A nanobody against a DUF6741 domain-containing protein

The starting design was a 120-residue nanobody set against a DUF6741 domain-containing protein from Agaricales. Every structure and every effect on binding described here was computed, and none was tested experimentally.

Target sequence: MPHLTGLNQHPFSTFRQIRFKRKGAFSAGVTLAEAQAHIRLSHNDHYTIYDLNADGRGTIHLSVTWNGYPQMAYQIPLDSRTGRFSLETLARRISRACVHYLQSNGIPVARDRIELHHIEEVTHGVWQPMLRAI

Starting nanobody: QVQLQESGGGLVQPGGSLRLSCAASGSTSRIIFVGWYRQAPGKQREQVATIYSSGAPYYADSVKGRFTISRDNAKNTVYLQMNSLKPEDTAVYYCNALTRIAPGIGLFSWGQGTQVTVSS

Folding the sequences together gives this model.
Amino acid sequence: MPHLTGLNQHPFSTFRQIRFKRKGAFSAGVTLAEAQAHIRLSHNDHYTIYDLNADGRGTIHLSVTWNGYPQMAYQIPLDSRTGRFSLETLARRISRACVHYLQSNGIPVARDRIELHHIEEVTHGVWQPMLRAI
Amino acid sequence: QVQLQESGGGLVQPGGSLRLSCAASGSTSRIIFVGWYRQAPGKQREQVATIYSSGAPYYADSVKGRFTISRDNAKNTVYLQMNSLKPEDTAVYYCNALTRIAPGIGLFSWGQGTQVTVSS
């Protein structure tokens, strides 16, 4: 059974992290199932497209990789009209991309058994989800 | 899918120059961007420069003003001109490409790497 070992897949740097913490929770982390179910997150309106180095269309790339499988990228629009975006919407789109990756590669892992903790920028405008099997 | 082959690495003195080449073959019309990355012994791989299909470049702060990324579409080749080389530029240099395979979905391809050594 392959594990999601995307943690530190790229060199550690001073690149920003965006954490996903349920509103009212003590610590960060939401399952992929929770993210798709529109769970409320702390600091939902706190971030701008500039915090994520989005391109001119307000879009970033999410790089997903799993040991032994191809590294893929998912174009994730931030849907900002004022320069700010919804962290809840971002988490949902990240979850959908991660589920698509797992399903496309035939990896039999349930959405409620994978936790998204944060995303970390690995190159300009390209972010990696930090996932853990639970 | 796209296959990538790096060349142009070697041994050079501090202050010297090298030009790396990344030749692409296969489904090259779908390339979204090509980037150069490097990995020094005992360190994680880091971005050096990227050129997007629009022709726009991006450079890491550590190489701005010294390195130039460019593209020759007729040869499906991306170049990294490295000037004013320093010992800390010593690394294996890898190219990668992000290629569109479906709307909103891409696939990364990596080359095998070329060694650059900056030493007196």
């Amino acid at each position: 059974m392959p594990h999601l070992t995307g943690l530190n897949q790229h060199p550690f740097s001073t690149f920003r992290q965006i954490r996903f913490k349920r509103k009212g929770a003590f610590s960060a982390g939401v399952t992929l199932a929770e993210a798709q179910a529109h769970i409320r997150l702390s600091h939902n309106d706190h971030y701008t497209i500039y915090d994520l180095n989005a391109d001119g269309r307000g879009t970033i790339h999410l790089s997903v990789t799993w040991n032994g499988y191809p590294q893929m990228a998912y174009q994730i629009p931030l849907d900002s009209r004022t320069g700010r975006f919804s962290l809840e919407t971002l988490a949902r789109r990240i979850s959908r991309a991660c589920v698509h990756y797992l399903q496309s590669n035939g990896i039999p892992v349930a959405r409620d058994r994978i936790e998204l903790h944060h995303i970390e920028e690995v190159t300009h405008g390209v972010w990696q989800p930090m996932l853990r099997a639970i | 899918q796209v296959q990538l082959q790096e060349s142009g690495g070697g041994l050079v003195q501090p202050g010297g120059s090298l030009r790396l080449s990344c030749a692409a073959s296969g489904s090259t019309s779908r390339i979204i961007f090509v980037g150069w990355y490097r990995q020094a012994p005992g360190k994680q791989r880091e971005q050096v420069a990227t050129i997007y299909s629009s022709g726009a470049p991006y450079y890491a702060d550590s190489v701005k003003g010294r390195f130039t990324i460019s593209r020759d579409n007729a040869k499906n080749t991306v170049y990294l001109q490295m000037n004013s080389l320093k010992p800390e530029d010593t690394a294996v240099y890898y190219c990668n490409a992000l290629t569109r395979i479906a709307p909103g979905i891409g696939l990364f391809s990596w080359g095998q790497g070329t060694q650059v050594t900056v030493s007196s």

Numbering runs sequentially along each chain, without an antibody scheme. The nanobody's CDR3 lay alongside a target strand, with G104, G106 and F108 making backbone hydrogen bonds to target Q75, A73 and Q71, respectively. The F108 ring rested against target S63 and Q71 through A73, L98 against H61 and A73, and I105 against Y74. Nearby, nanobody F33 met target V126, and Y58 met H124. From the framework, Y37 and Q47 touched target T123, Q47 hydrogen-bonded to the H124 backbone, R45 met P11, and W110 hydrogen-bonded to Q71.

Each round mutated the incumbent, the best nanobody so far, and was compared with it.

Round 1 tested Y52M in CDR2. Carrying it, the modeled complex appeared more stable than the starting one, and the variant became the incumbent. Tyrosine had only grazed target H124, and methionine found no lasting partner. Elsewhere, nanobody T50 gained a hydrogen bond to target T123, while Y37 lost its contact with T123 and Q47 its bond to H124. The benefit may have come from neighbors settling differently.

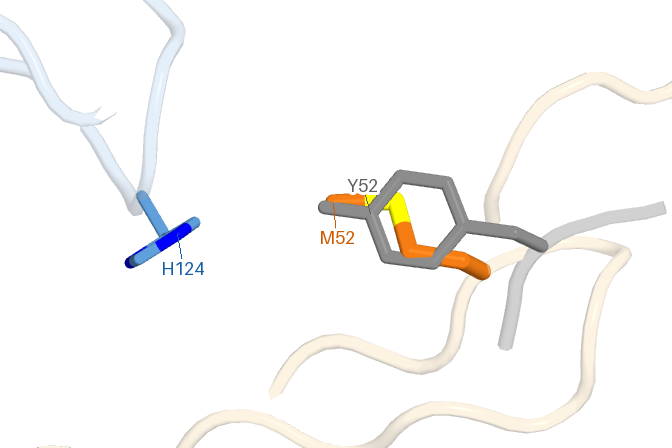
Y52M beside target H124, with the old side chain gray, the new one orange and target residues blue. Here and below, any dashes link polar atoms that lie close in one sampled model; the text follows the consensus of the predictions, so the two can differ.

Round 2 tried R100P in CDR3, and predicted affinity declined. Neither residue held a contact with the target, but the nanobody shifted: F33 moved from target V126 to T123, and W110 lost its bond to Q71. Proline restricts the backbone, so it may have bent the loop unfavorably.

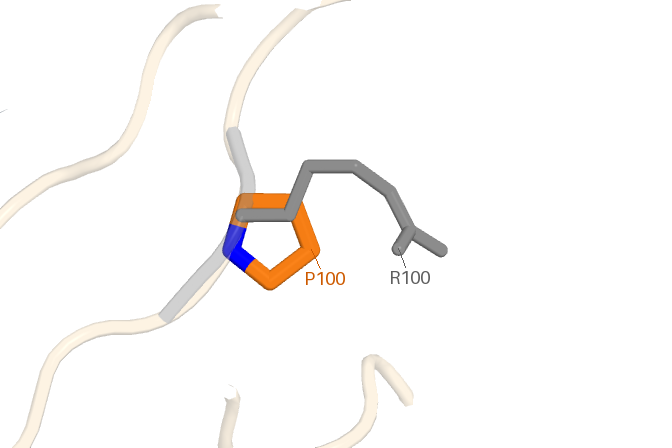
R100P, with no target residue close enough to draw.

Round 3 combined Y58W+G106T, which seemed in the model to bind much less strongly than the incumbent. The variant could not be placed reliably on the target. Y58 had leaned on target H124, and G106 had bonded to the A73 backbone. Both sites gained bulk, and either could have been responsible.

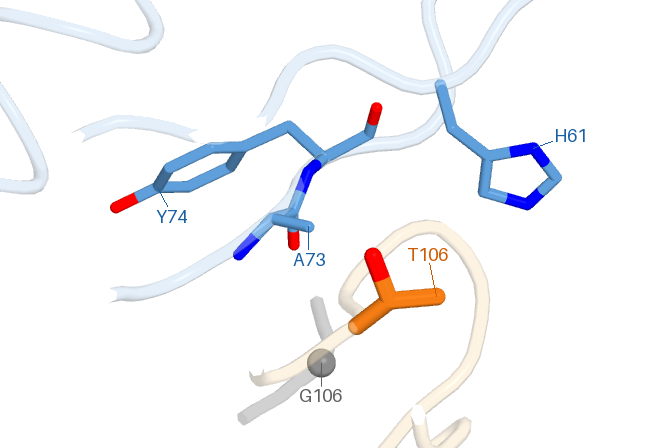
G106T with target H61, A73 and Y74.

In round 4, with F33I+F108I in place, predicted binding was far weaker, and no dependable binding arrangement emerged. F33 had covered target V126, and F108 had spread across S63 and Q71 through A73. Isoleucine is hydrophobic too, but may not have filled the space of a flat ring at one or both sites.

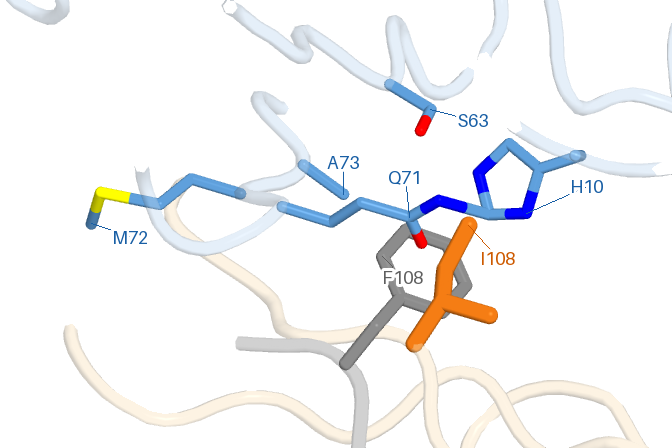
F108I with target H10, S63, Q71, M72 and A73.

In round 5, the modeled complex suggested that I32F, in CDR1, greatly loosened binding. Isoleucine and phenylalanine both lay against target H61, so the contacts did not explain the drop.

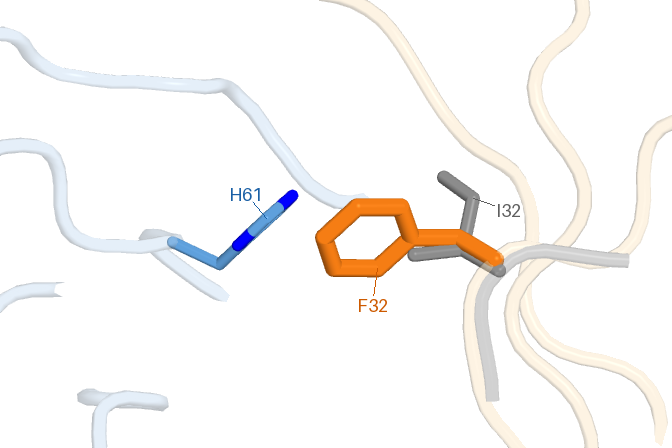
I32F beside target H61.

Round 6 tested G106M. Carrying it, the modeled complex appeared far less stable, and the nanobody's placement became uncertain. Glycine had hydrogen-bonded to target A73 through its backbone. A long side chain probably had little room where the two chains ran so close, which would also fit the earlier threonine variant.

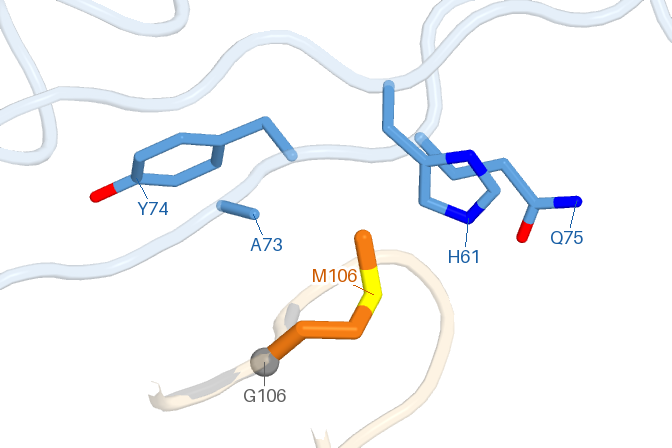
G106M with target H61, A73, Y74 and Q75.

For round 7's T50I variant, predicted affinity declined. This CDR2 threonine had hydrogen-bonded to target T123, whereas isoleucine merely brushed T123 and H124. Both side chains branch close to the backbone, so the missing hydroxyl was the likely cost.

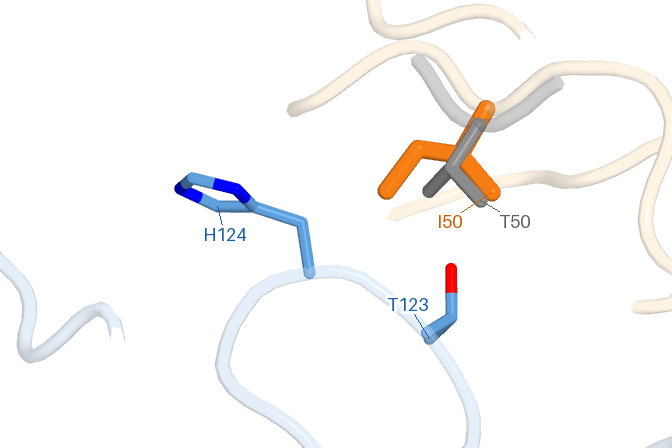
T50I with target T123 and H124.

Round 8 introduced L98D, and the variant seemed in the model to bind much less strongly. Leucine had nestled against target H61 and A73; with aspartate, no trustworthy placement was found. Covering a charged group carries a penalty for stripping away its water, which plausibly made it a poor substitute here.

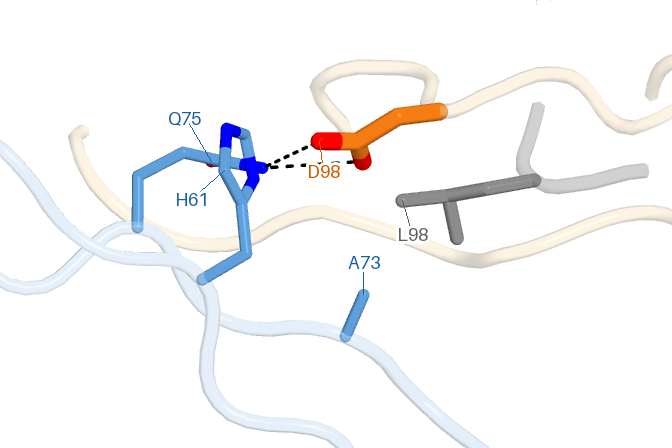
L98D with target H61, A73 and Q75.

In round 9, with R30S+M52W in place, predicted binding was stronger, and both mutations entered the incumbent. Position 30 in CDR1 had no persistent target contact as either arginine or serine. At position 52, tryptophan lay against target H61 and V126, which methionine had not engaged. Its broad double ring offered a likely explanation, although the two mutations were not tested separately.

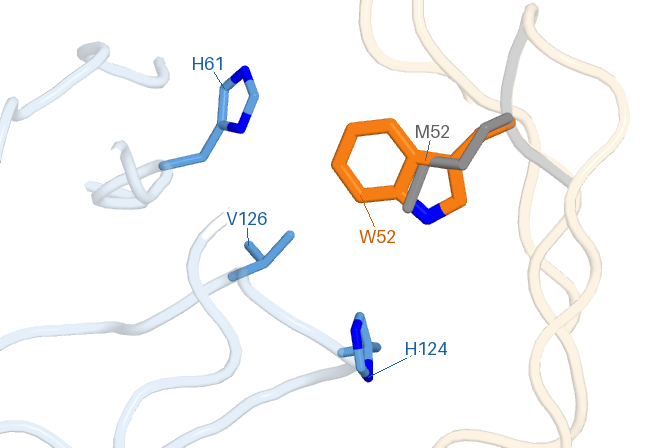
M52W with target H61, H124 and V126.

Round 10 returned to R100P, and the modeled complex suggested that it greatly loosened binding relative to the new incumbent. Again, neither residue engaged the target directly. Nanobody R45 lost a backbone bond to target S13, while Q47 lost its packing against T123 and T50 its bond to that residue. As before, the proline appeared to act indirectly, perhaps through loop shape.

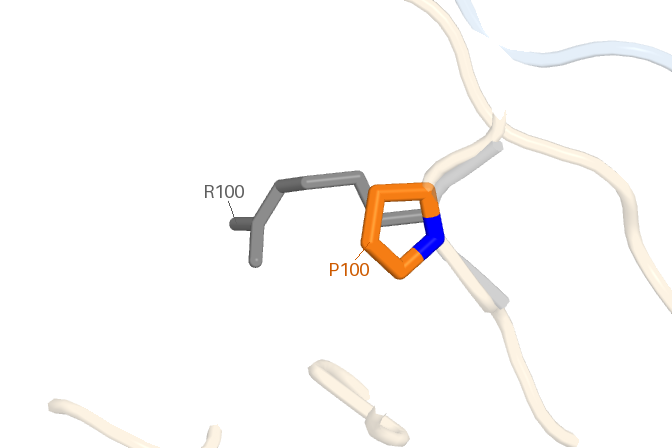
R100P, without any target residue near enough to show.

Round 11 tested G106S. Carrying it, the modeled complex appeared less stable than the incumbent. Serine kept the backbone bond to target A73, and nanobody Y58 gained a hydrogen bond to H124, but bonds from R45 to S13 and from Q47 to T123 disappeared. Serine was less disruptive than the variants with threonine or methionine, consistent with a cramped site best suited to glycine.

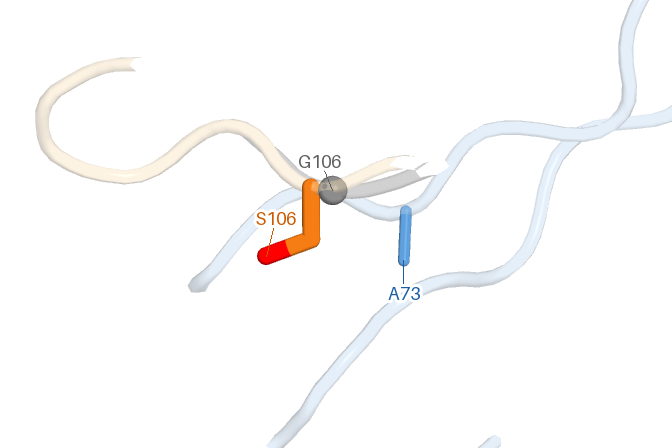
G106S beside target A73.

For round 12's I101L+L107Y variant, predicted affinity declined. Position 101 skimmed target M72 before and after. L107 had lightly touched P70, Q71 and M72, while tyrosine brushed only Q71. Backbone bonds from nanobody F108 to Q71 and from R45 to S13 were lost. One or both mutations may have disturbed how CDR3 lined up with the target strand.

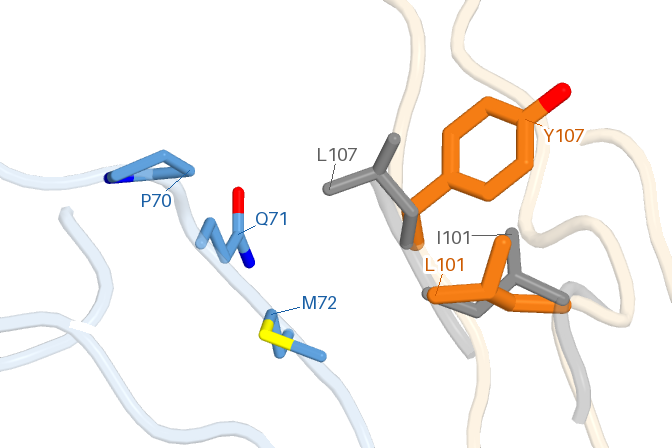
L107Y and I101L with target P70, Q71 and M72.

Round 13 paired W52R+F108Y, which seemed in the model to bind much less strongly. Arginine gave up tryptophan's contacts with target H61 and V126. Tyrosine preserved most of what F108 had done, including the backbone bond, but no longer met S63. The nanobody also moved, separating F33 from target V126, Y37 from F12, and R45 from S13. Losing the tryptophan was a plausible cause, though the added hydroxyl at 108 could have contributed.

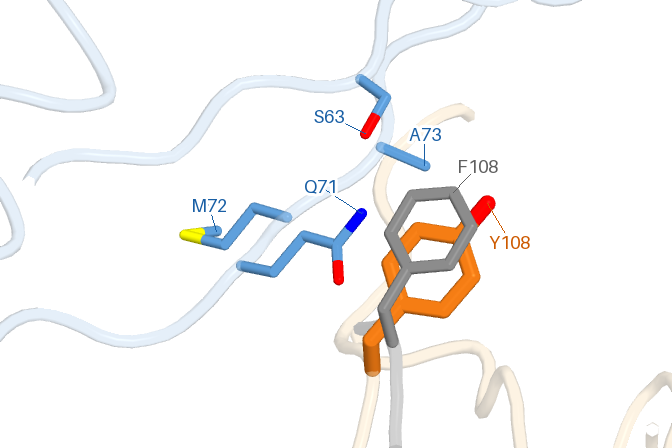
F108Y with target S63, Q71, M72 and A73.

In round 14, with W52H in place, predicted binding was far weaker. Histidine maintained neither the H61 nor the V126 contact, and nanobody R45 lost its bond to target S13. This single mutation supported the importance of tryptophan: a smaller, more polar ring apparently could not span the same patch.

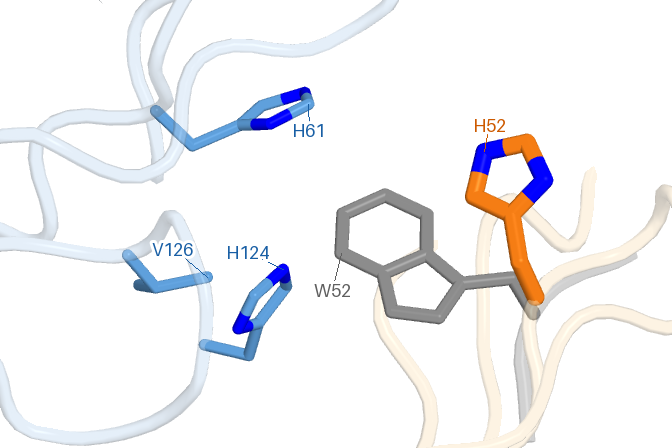
W52H with target H61, H124 and V126.

In round 15, the modeled complex suggested that F33L tightened binding, and the mutation was kept. Phenylalanine had pressed against target V126, whereas leucine only grazed T123 and V126. Nanobody T50 gained packing against T123, but the R45 bond to S13, the Q47 bond to T123 and the F108 contact with A73 were lost. The contacts did not readily explain the improvement, though a smaller residue may have let T50 settle closer.

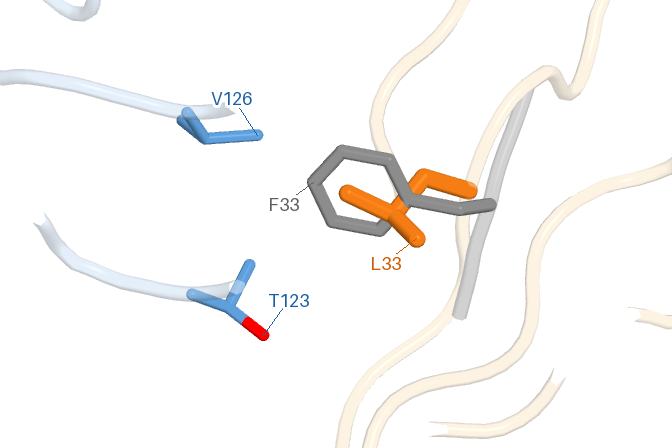
F33L with target T123 and V126.

This variant was the best overall, differing from the start by R30S+F33L+Y52W. It was predicted to bind far more strongly than the starting design, with a confidently modeled interface.

Final nanobody: QVQLQESGGGLVQPGGSLRLSCAASGSTSSIILVGWYRQAPGKQREQVATIWSSGAPYYADSVKGRFTISRDNAKNTVYLQMNSLKPEDTAVYYCNALTRIAPGIGLFSWGQGTQVTVSS

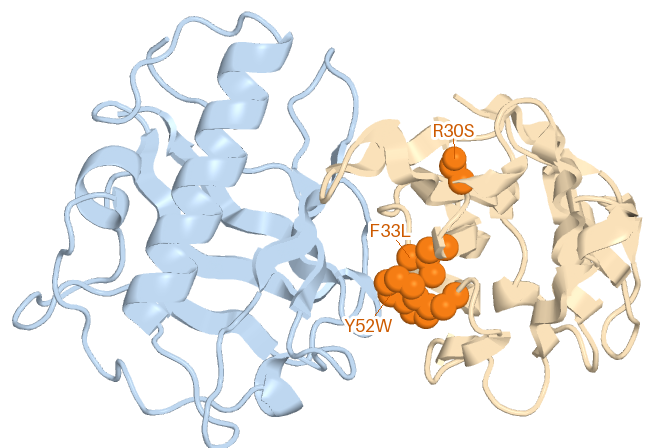
The whole final complex, with the target pale blue, the nanobody pale orange and side chains that differ from the start as orange spheres.

Taken together, the predictions favored a CDR3 paired with the target strand through backbone bonds at nanobody positions 104, 106 and 108, with glycine at 106. Hydrophobic side chains accompanied that pairing: L98 against target A73, I105 against Y74, and F108 against Q71 and M72, although F108 was only ever changed alongside another residue. In CDR2, they favored tryptophan at 52 across target H61 and V126, and a threonine hydroxyl at 50 for T123, with Y58 retained against H124. The framework completed the interface, with Q44, R45 and E46 at target P11, Q47 at T123 and W110 at Q71. Leucine was preferred to phenylalanine at 33. The predictions disfavored any tested side chain at 106, aspartate at 98, proline at 100, phenylalanine at 32, isoleucine at 50, and histidine, or probably arginine, in place of W52.